The target was a rhodanese-like domain-containing protein from Periweissella beninensis, and the sequence used may represent a single domain of it.

Target sequence: MNMQKKYPSARKNINNNLTPQAIAQSIVSKNSPYFLIDIRKIPDEQHVKYIKSAHSIPRSELRALLPQFDKQKIYIICDWCAGSLASRKAIVTLLDAGLDAHELPGGVDVWYQMNLPTDS

Starting design, a 72-residue minibinder: MTLIEKLGKKFVKKYPAGRDVIKKVVEDVKGMSDEEKLEYINQKANEFDDEKEDNELGFFRQKFKEAVKENQ

Computed backbone of the complex, before any changes:
Amino acid sequence: MNMQKKYPSARKNINNNLTPQAIAQSIVSKNSPYFLIDIRKIPDEQHVKYIKSAHSIPRSELRALLPQFDKQKIYIICDWCAGSLASRKAIVTLLDAGLDAHELPGGVDVWYQMNLPTDS
Amino acid sequence: MTLIEKLGKKFVKKYPAGRDVIKKVVEDVKGMSDEEKLEYINQKANEFDDEKEDNELGFFRQKFKEAVKENQ
């Protein structure tokens, strides 16, 4: 089975201007509509930079937490790079629950290349 | 030995769960530039099915990228 056909992009048309910089500017504000979910599973022994304000929730744990998700938020799924199978699965999971979910363009990799805000 | 070979040996000793996939990737990228190696590993990490295990390729790629930057 072609994984792209099973897990298509879930990007909604209303986010044609969604960029890492626009997200970064929004998340430093008090009332950002974005809720960033870092789905990476990082070994406990390693310290990595995290996107500022992102919530670390590995993809496999998302389904159990769905009842706690605020439907008014726009969820941004962050993985190492854009286009990963894991991020597509995460987006489908949230969309199936009636939540608004999108992939972080360029993933964490581009966010770091652009020197956008991080926590370590 | 190349930078990625040194890193791969160190990585699989510390994180044995990814041993086979890391060794194969290090072999597959022989002869490539560091930028080509990063792109190859990115493609393989994006195809990774994380249903049963951690995506060690994503983490390895990040460590390799850091090592390349430190050696410039």
């Amino acid at each position: 089975m072609n994984m792209q056909k099973k897990y298509p992009s879930a990007r909604k048309n209303i986010n044609n201007n969604l960029t890492p910089q626009a997200i970064a500017q929004s998340i430093v504000s008090k009332n950002s509509p974005y809720f960033l979910i870092d789905i990476r599973k990082i070994p406990d022994e390693q310290h990595v930079k995290y996107i500022k304000s992102a919530h670390s929730i590995p993809r496999s744990e998302l389904r159990a937490l769905l009842p706690q998700f605020d439907k008014q938020k726009i969820y941004i799924i962050c993985d190492w790079c854009a286009g990963s199978l894991a991020s597509r699965k995460a987006i489908v999971t949230l969309l199936d629950a009636g939540l608004d979910a999108h992939e972080l363009p360029g993933g964490v990799d581009v966010w770091y290349q652009m020197n956008l805000p991080t926590d370590s | 030995m190349t930078l990625i070979e040194k890193l791969g040996k160190k990585f699989v000793k510390k994180y044995p769960a990814g041993r086979d996939v890391i060794k194969k990737v290090v072999e597959d990228v022989k002869g490539m530039s560091d930028e080509e190696k990063l792109e190859y590993i990115n493609q393989k990490a994006n195809e990774f099915d994380d249903e049963k295990e951690d995506n060690e390729l994503g983490f390895f790629r990040q460590k390799f990228k850091e090592a390349v930057k430190e050696n410039q």

The site on the target combined loops, including Ile39 to Lys41, Glu45 to Val48 and Asp79 to Cys81, with helical residues such as Arg59, Ser60, Leu85, Lys89, Asp109 and Tyr112. All structures and outcomes described here were predicted computationally, and none was measured. Each mutant was made from, and compared with, the best design up to that point, termed the template.

## Mutant 1

The binder received asparagine in place of Tyr15, in a loop, and lysine in place of Gln62, in helix 4. The starting design could not be placed reliably on the target, so neither original residue had assignable contacts. The variant was predicted to bind less well and was discarded. Its placement was also uncertain, leaving no structural explanation.

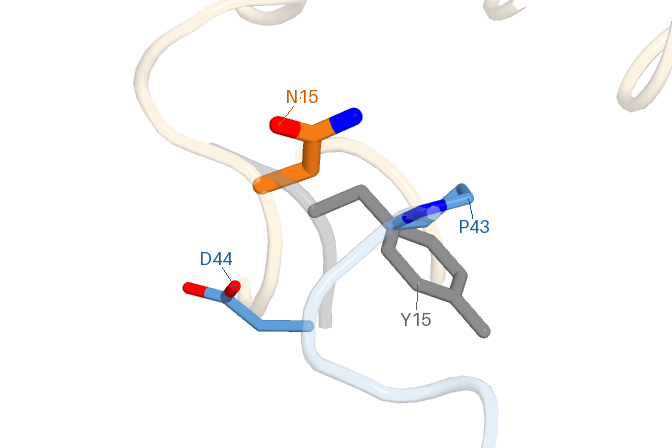
Asparagine in place of binder Tyr15, superimposed near target Pro43 and Asp44, with the old side chain gray, the new one orange and target residues blue. Dashes in these pictures mark polar contacts in a single prediction; only those that persist from model to model count as bonds in the text.

## Mutant 2

Methionine was introduced in place of loop residue Asp50, and asparagine in place of Lys63 in helix 4, removing two charges with no known partners. The binder bearing both was expected to hold the target less well than the template. No dependable binding mode emerged, and the two effects could not be separated.

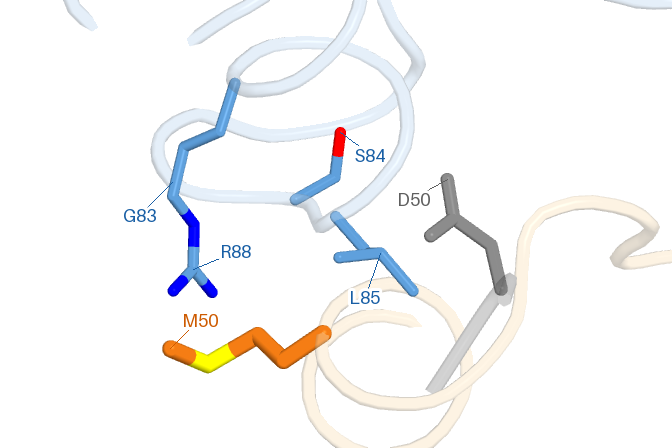
Methionine in place of binder Asp50, superimposed near target Gly83, Ser84, Leu85 and Arg88.

## Mutant 3

Arginine in place of Lys14 preserved the positive charge at a helix 1 position whose contacts were undefined. Weaker binding was computed. The complex remained too uncertain to show why so conservative a replacement mattered.

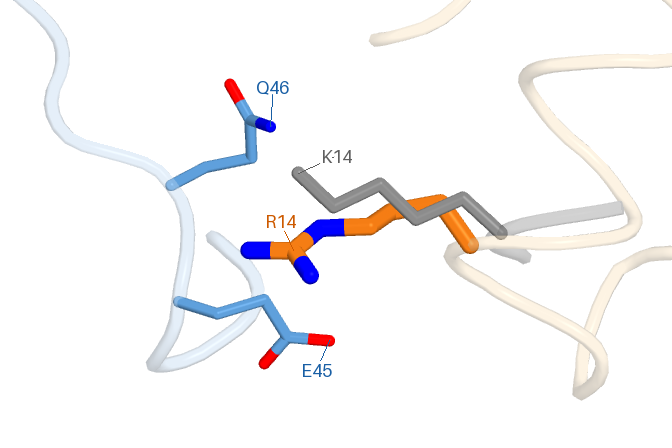
Arginine in place of binder Lys14, with target Glu45 and Gln46.

## Mutant 4

Two amides without established contacts became aromatic, with tyrosine in place of Asn42 in helix 3 and phenylalanine in place of Gln62 in helix 4. The modelled interface was plausibly less stable, although no reliable geometry was available to explain this. The starting design remained the template.

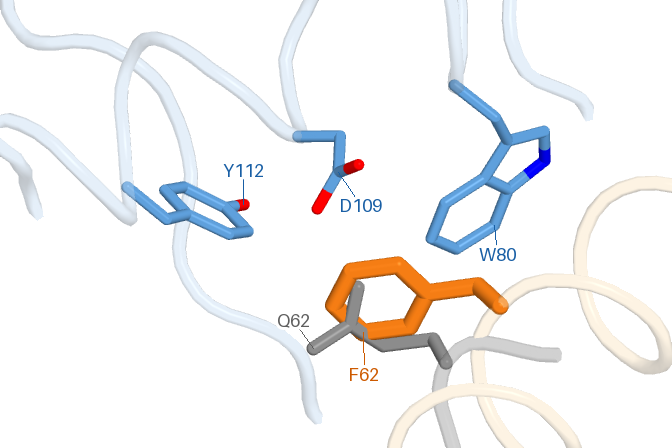
Phenylalanine in place of binder Gln62, with target Trp80, Asp109 and Tyr112.

## Mutant 5

Tyrosine in place of Phe59 added a hydroxyl to a helix 4 ring that had no defined partners. The predicted affinity was higher, and this mutant became the template. The binder now adopted a credible position, with Tyr59 resting against target Gln46, Val48 and Trp80. Tyrosine probably suited this partly polar patch because it retained a ring for packing while offering a tip able to form hydrogen bonds.

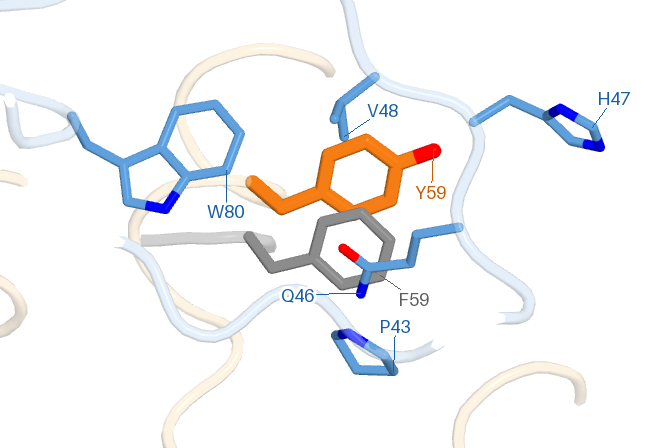
Tyrosine in place of binder Phe59, with target Gln46, His47, Val48 and Trp80.

## Mutant 6

This mutant carried proline in place of Asp50 and phenylalanine in place of Gln62. The loop aspartate had formed a salt bridge with target Arg59, while the glutamine had lain against target Trp80 and Tyr112. The variant was predicted to lose much of its affinity and was dropped. It no longer had a well-defined position. Loss of the salt bridge, a loop constrained by proline or a poor fit of phenylalanine could each have contributed.

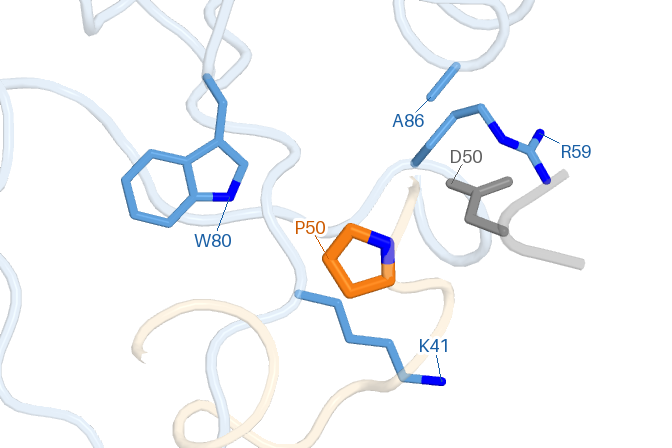
Proline in place of binder Asp50, superimposed near target Lys41, Arg59, Trp80 and Ala86.

## Mutant 7

Glutamine was put in place of Gly58, a helix 4 residue that only grazed target Trp80. In the prediction, this variant probably bound better, and it became the template. Gln58 packed against Trp80, presumably filling space that glycine had left empty, and may also have steadied the helix.

Elsewhere, the salt bridge to target Arg59 passed from binder Asp50 to Asp49. Binder Glu51 ceased to pack against Arg59 and gained a hydrogen bond to the backbone of target Ser60.

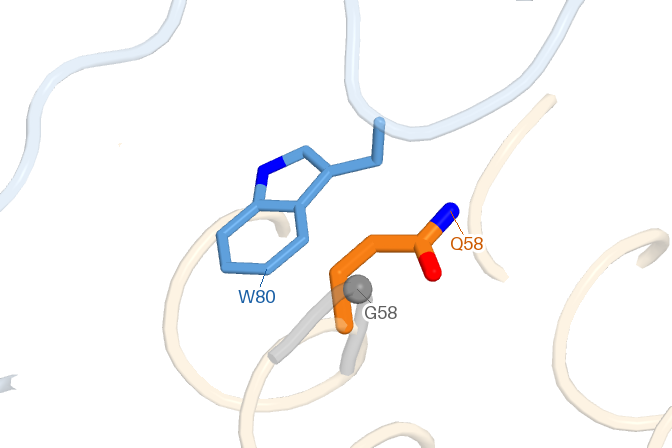
Glutamine in place of binder Gly58, with target Trp80.

## Mutant 8

Aspartate was tested in place of Tyr59, which contacted target Gln46, Val48 and Trp80 and, in this template, hydrogen-bonded to the His47 backbone. The resulting binder was expected to adhere far less well than the template, and it could not be positioned with confidence. A short carboxylate probably could neither reproduce the ring's packing nor tolerate partial burial beside valine and tryptophan.

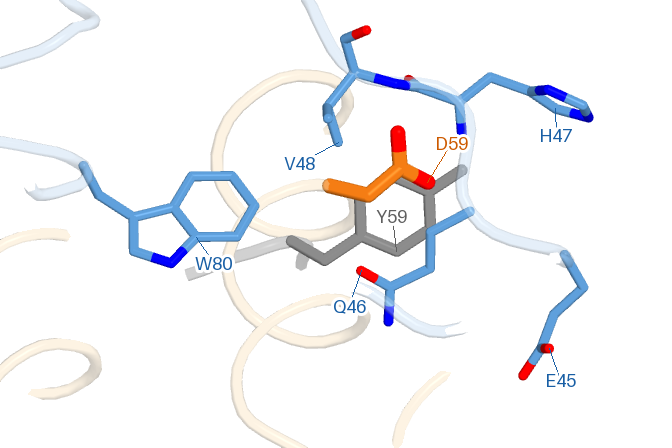
Aspartate in place of binder Tyr59, superimposed near target Gln46, His47, Val48 and Trp80.

## Mutant 9

The replacements were glutamine in place of Glu47, in helix 3, and serine in place of Asp49, in the following loop. Glu47 only brushed target Leu85, whereas Asp49 packed against it and formed salt bridges with target Arg59 and Lys89. The calculation gave weaker binding, and neither replacement was kept.

Gln47 made no persistent contact, Ser49 scarcely reached Leu85, and binder Asn46 lost contacts with target Gly83 and Leu85. The missing salt bridges were the likeliest cause, although position 49 was not varied alone.

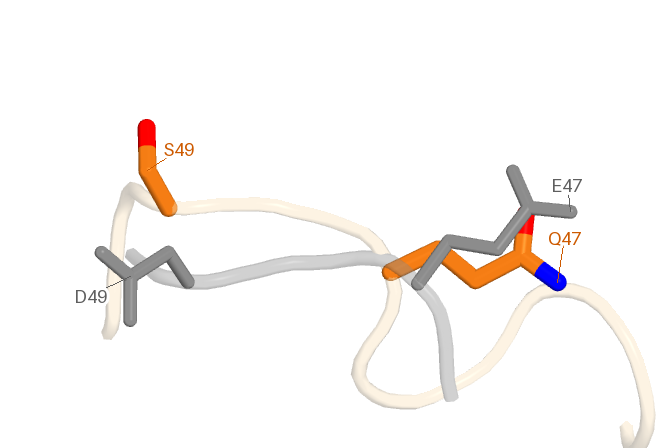
Serine in place of binder Asp49 and glutamine in place of Glu47, superimposed, with no target residue near enough to draw.

## Mutant 10

Glutamate was introduced in place of Asn46 in helix 3. The asparagine lay against target Gly83 and Ser84, hydrogen-bonded to the Ala82 backbone and shared a main-chain hydrogen bond with Leu85. The interface was modelled as plausibly much less stable, and the binder's placement became uncertain. A longer, charged side chain lacking the amide's hydrogen-bond donor may have fitted poorly against the target backbone.

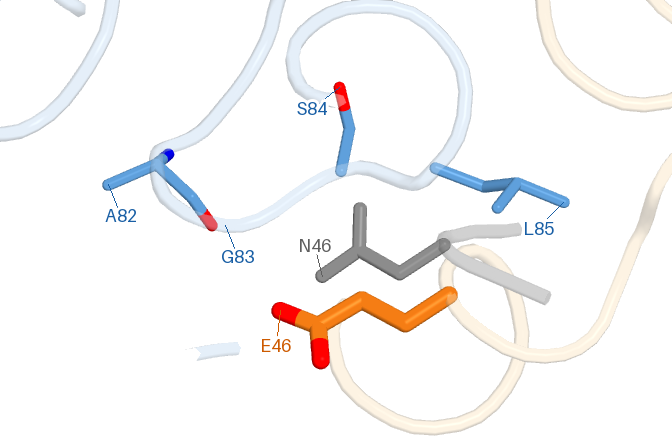
Glutamate in place of binder Asn46, with target Ala82, Gly83, Ser84 and Leu85.

## Mutant 11

Lysine was put in place of Asn42, which rested on target Cys81 from helix 3. The predicted affinity was far lower, and no trustworthy arrangement of the complex was found. The position may favor a compact, neutral residue, which would also agree with the result for tyrosine in the doubly replaced mutant 4.

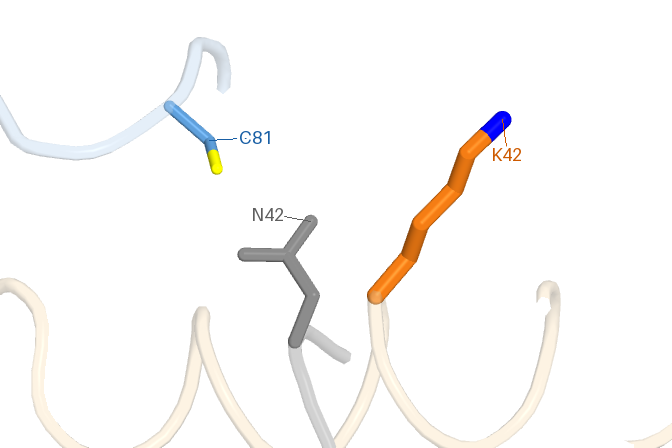
Lysine in place of binder Asn42, superimposed near target Cys81.

## Mutant 12

Tyrosine in place of Asn46 set an aromatic ring where the amide had met target Ala82 to Leu85. This variant lost a large part of its predicted affinity, along with any well-defined binding mode. Since both glutamate and uncharged tyrosine were unfavorable here, limited space was a more likely common cause than charge. Mutant 7 remained the template.

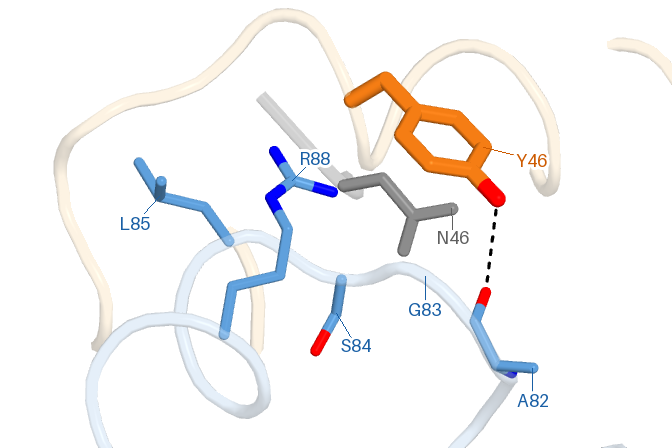
Tyrosine in place of binder Asn46, with target Ala82 to Leu85 and Arg88.

## Mutant 13

Tyrosine was introduced in place of Asp54, a helix 4 residue whose carboxylate lay near that of target Asp79. The variant was predicted to bind far better and became the template. Tyr54 hydrogen-bonded to Asp79 and packed against Asp79, Trp80 and Ala86. The replacement probably both relieved charge repulsion and supplied a complementary surface.

Binder Tyr15 also gained contacts with target Pro43 and Gln46, as did binder Glu51 with target Lys41. The improvement came despite binder Asn46 losing its interactions with target Ala82, Gly83 and the Leu85 backbone.

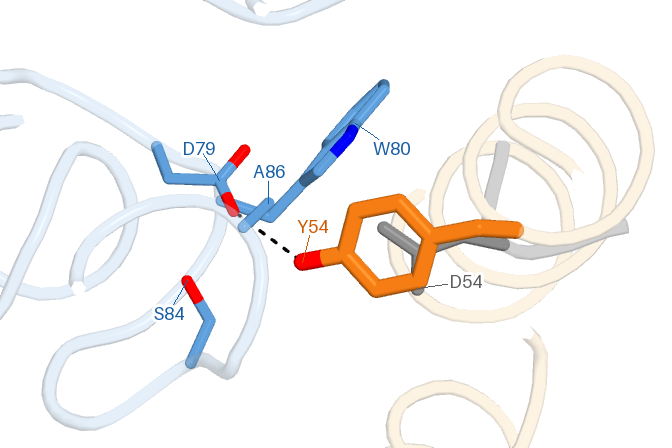
Tyrosine in place of binder Asp54, with target Asp79, Trp80, Ser84 and Ala86.

## Mutant 14

Helix 4 received arginine in place of Glu51 and glutamine in place of Lys65. Glu51 had formed a salt bridge with target Lys41 and hydrogen bonds to Ser60 and the backbone of Arg59 and Ser60, while Lys65 had paired with target Asp109. Much weaker binding was computed, and the template was retained.

Arg51 paired with target Asp79 instead, and Gln65 hydrogen-bonded to target Asp109 and Gln113. These and other new contacts apparently did not offset the losses, which extended to binder Tyr15 and Asn46. Charge reversal beside Lys41 and Arg59 was a plausible cause, but its effect was not isolated.

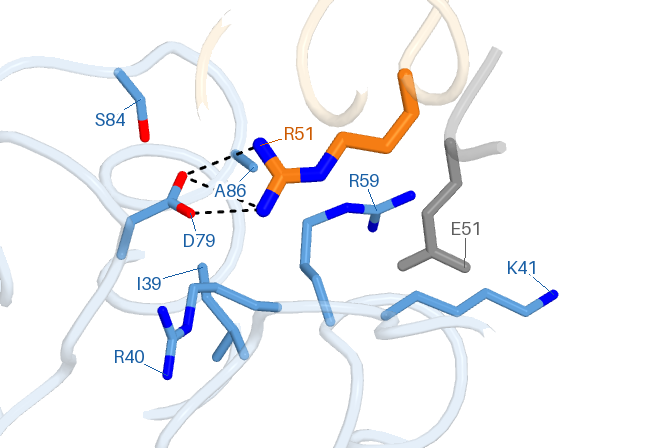
Arginine in place of binder Glu51, with target Lys41, Arg59 and Asp79.

## Mutant 15

Asparagine in place of Glu56 was combined with histidine in place of Gln62, both in helix 4. Glu56 had made marginal contact with target Pro43, and Gln62 had leaned on Trp80. The binder bearing this pair was expected to hold the target better than the template, and both replacements were carried forward.

His62 contacted target Tyr112 as well as Trp80, whereas Asn56 only skimmed Gln46. Binder Tyr15 shifted toward target Glu45, and binder Lys52 met target Lys41, which lost its salt bridge to Glu51. A small polar ring may have suited the two aromatic neighbors, but removing the charge at position 56 could also have helped.

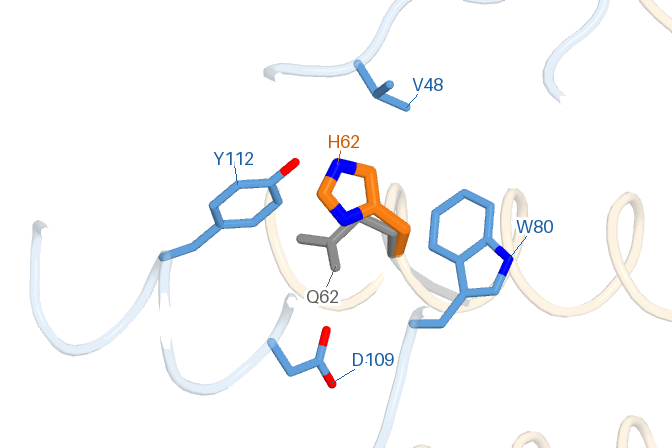
Histidine in place of binder Gln62, with target Val48, Trp80, Asp109 and Tyr112.

## Mutant 16

Helix 4 was given valine in place of Tyr54 and phenylalanine in place of Gln58. Both original residues touched target Trp80, and Tyr54 also engaged Asp79 and Ala86. The variant roughly kept its predicted affinity, and the template was unchanged.

Val54 had no lasting contact, but Phe58 packed against target Trp80 and Cys81, and binder Arg61 also reached Cys81. Added packing may have balanced the loss of the tyrosine, while neutral valine still avoided repelling Asp79.

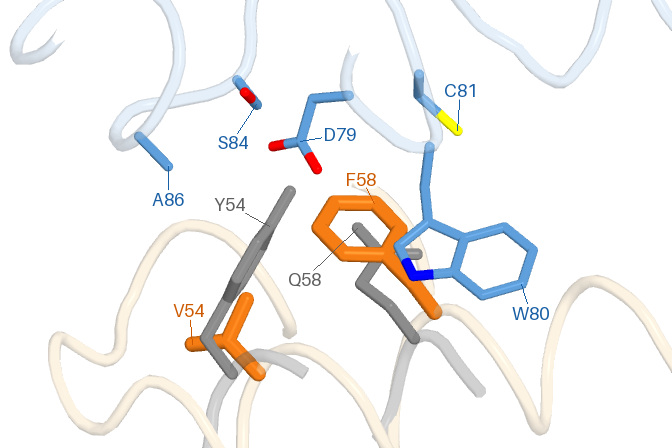
Phenylalanine in place of binder Gln58 and valine in place of Tyr54, with target Asp79, Trp80, Cys81 and Ala86.

## Final design and preferences of the site

Mutant 15 was the best design overall and was predicted to bind far better than the starting design, with a confidently modelled interface. It differed from the start at Tyr54, Asn56, Gln58, Tyr59 and His62.

Final sequence: MTLIEKLGKKFVKKYPAGRDVIKKVVEDVKGMSDEEKLEYINQKANEFDDEKEYNNLQYFRHKFKEAVKENQ

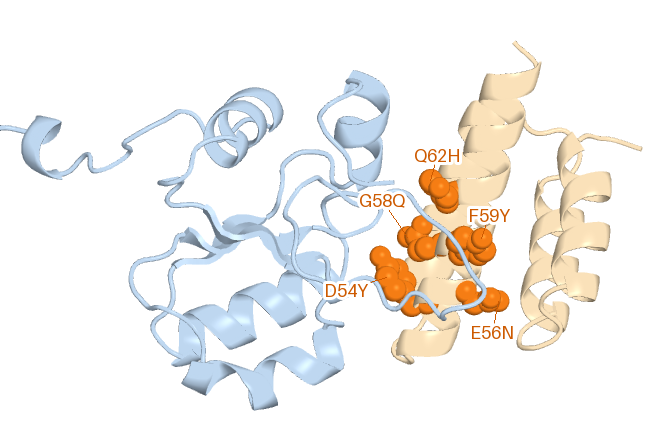
The final complex, with the target pale blue, the binder pale orange and side chains that differ from the start as orange spheres.

The predictions favored a binder whose helix 4 surrounded target Trp80 with side chains able both to pack and to form hydrogen bonds. The best-supported choices were tyrosine at 59, reaching target Val48 and the His47 backbone, tyrosine at 54, facing target Asp79, and glutamine rather than glycine at 58. Valine at 54 with phenylalanine at 58 was a comparable alternative. Histidine at 62 was favored together with Asn56, and the unvaried Asn55 also bonded to Trp80.

Around this core, the favored design retained Asp49 opposite target Lys89, Glu51 at target Arg59 and Ser60, and Arg61 and Lys65 opposite target Asp109, although none was varied alone. Binder Tyr15 covered target Glu45 and Gln46, and compact asparagines at 42 and 46 suited the target segment from Cys81 to Leu85. The predictions disfavored aspartate at 54 or 59, larger residues at 42 or 46, and the paired replacements that removed an acidic side chain from positions 49 to 51.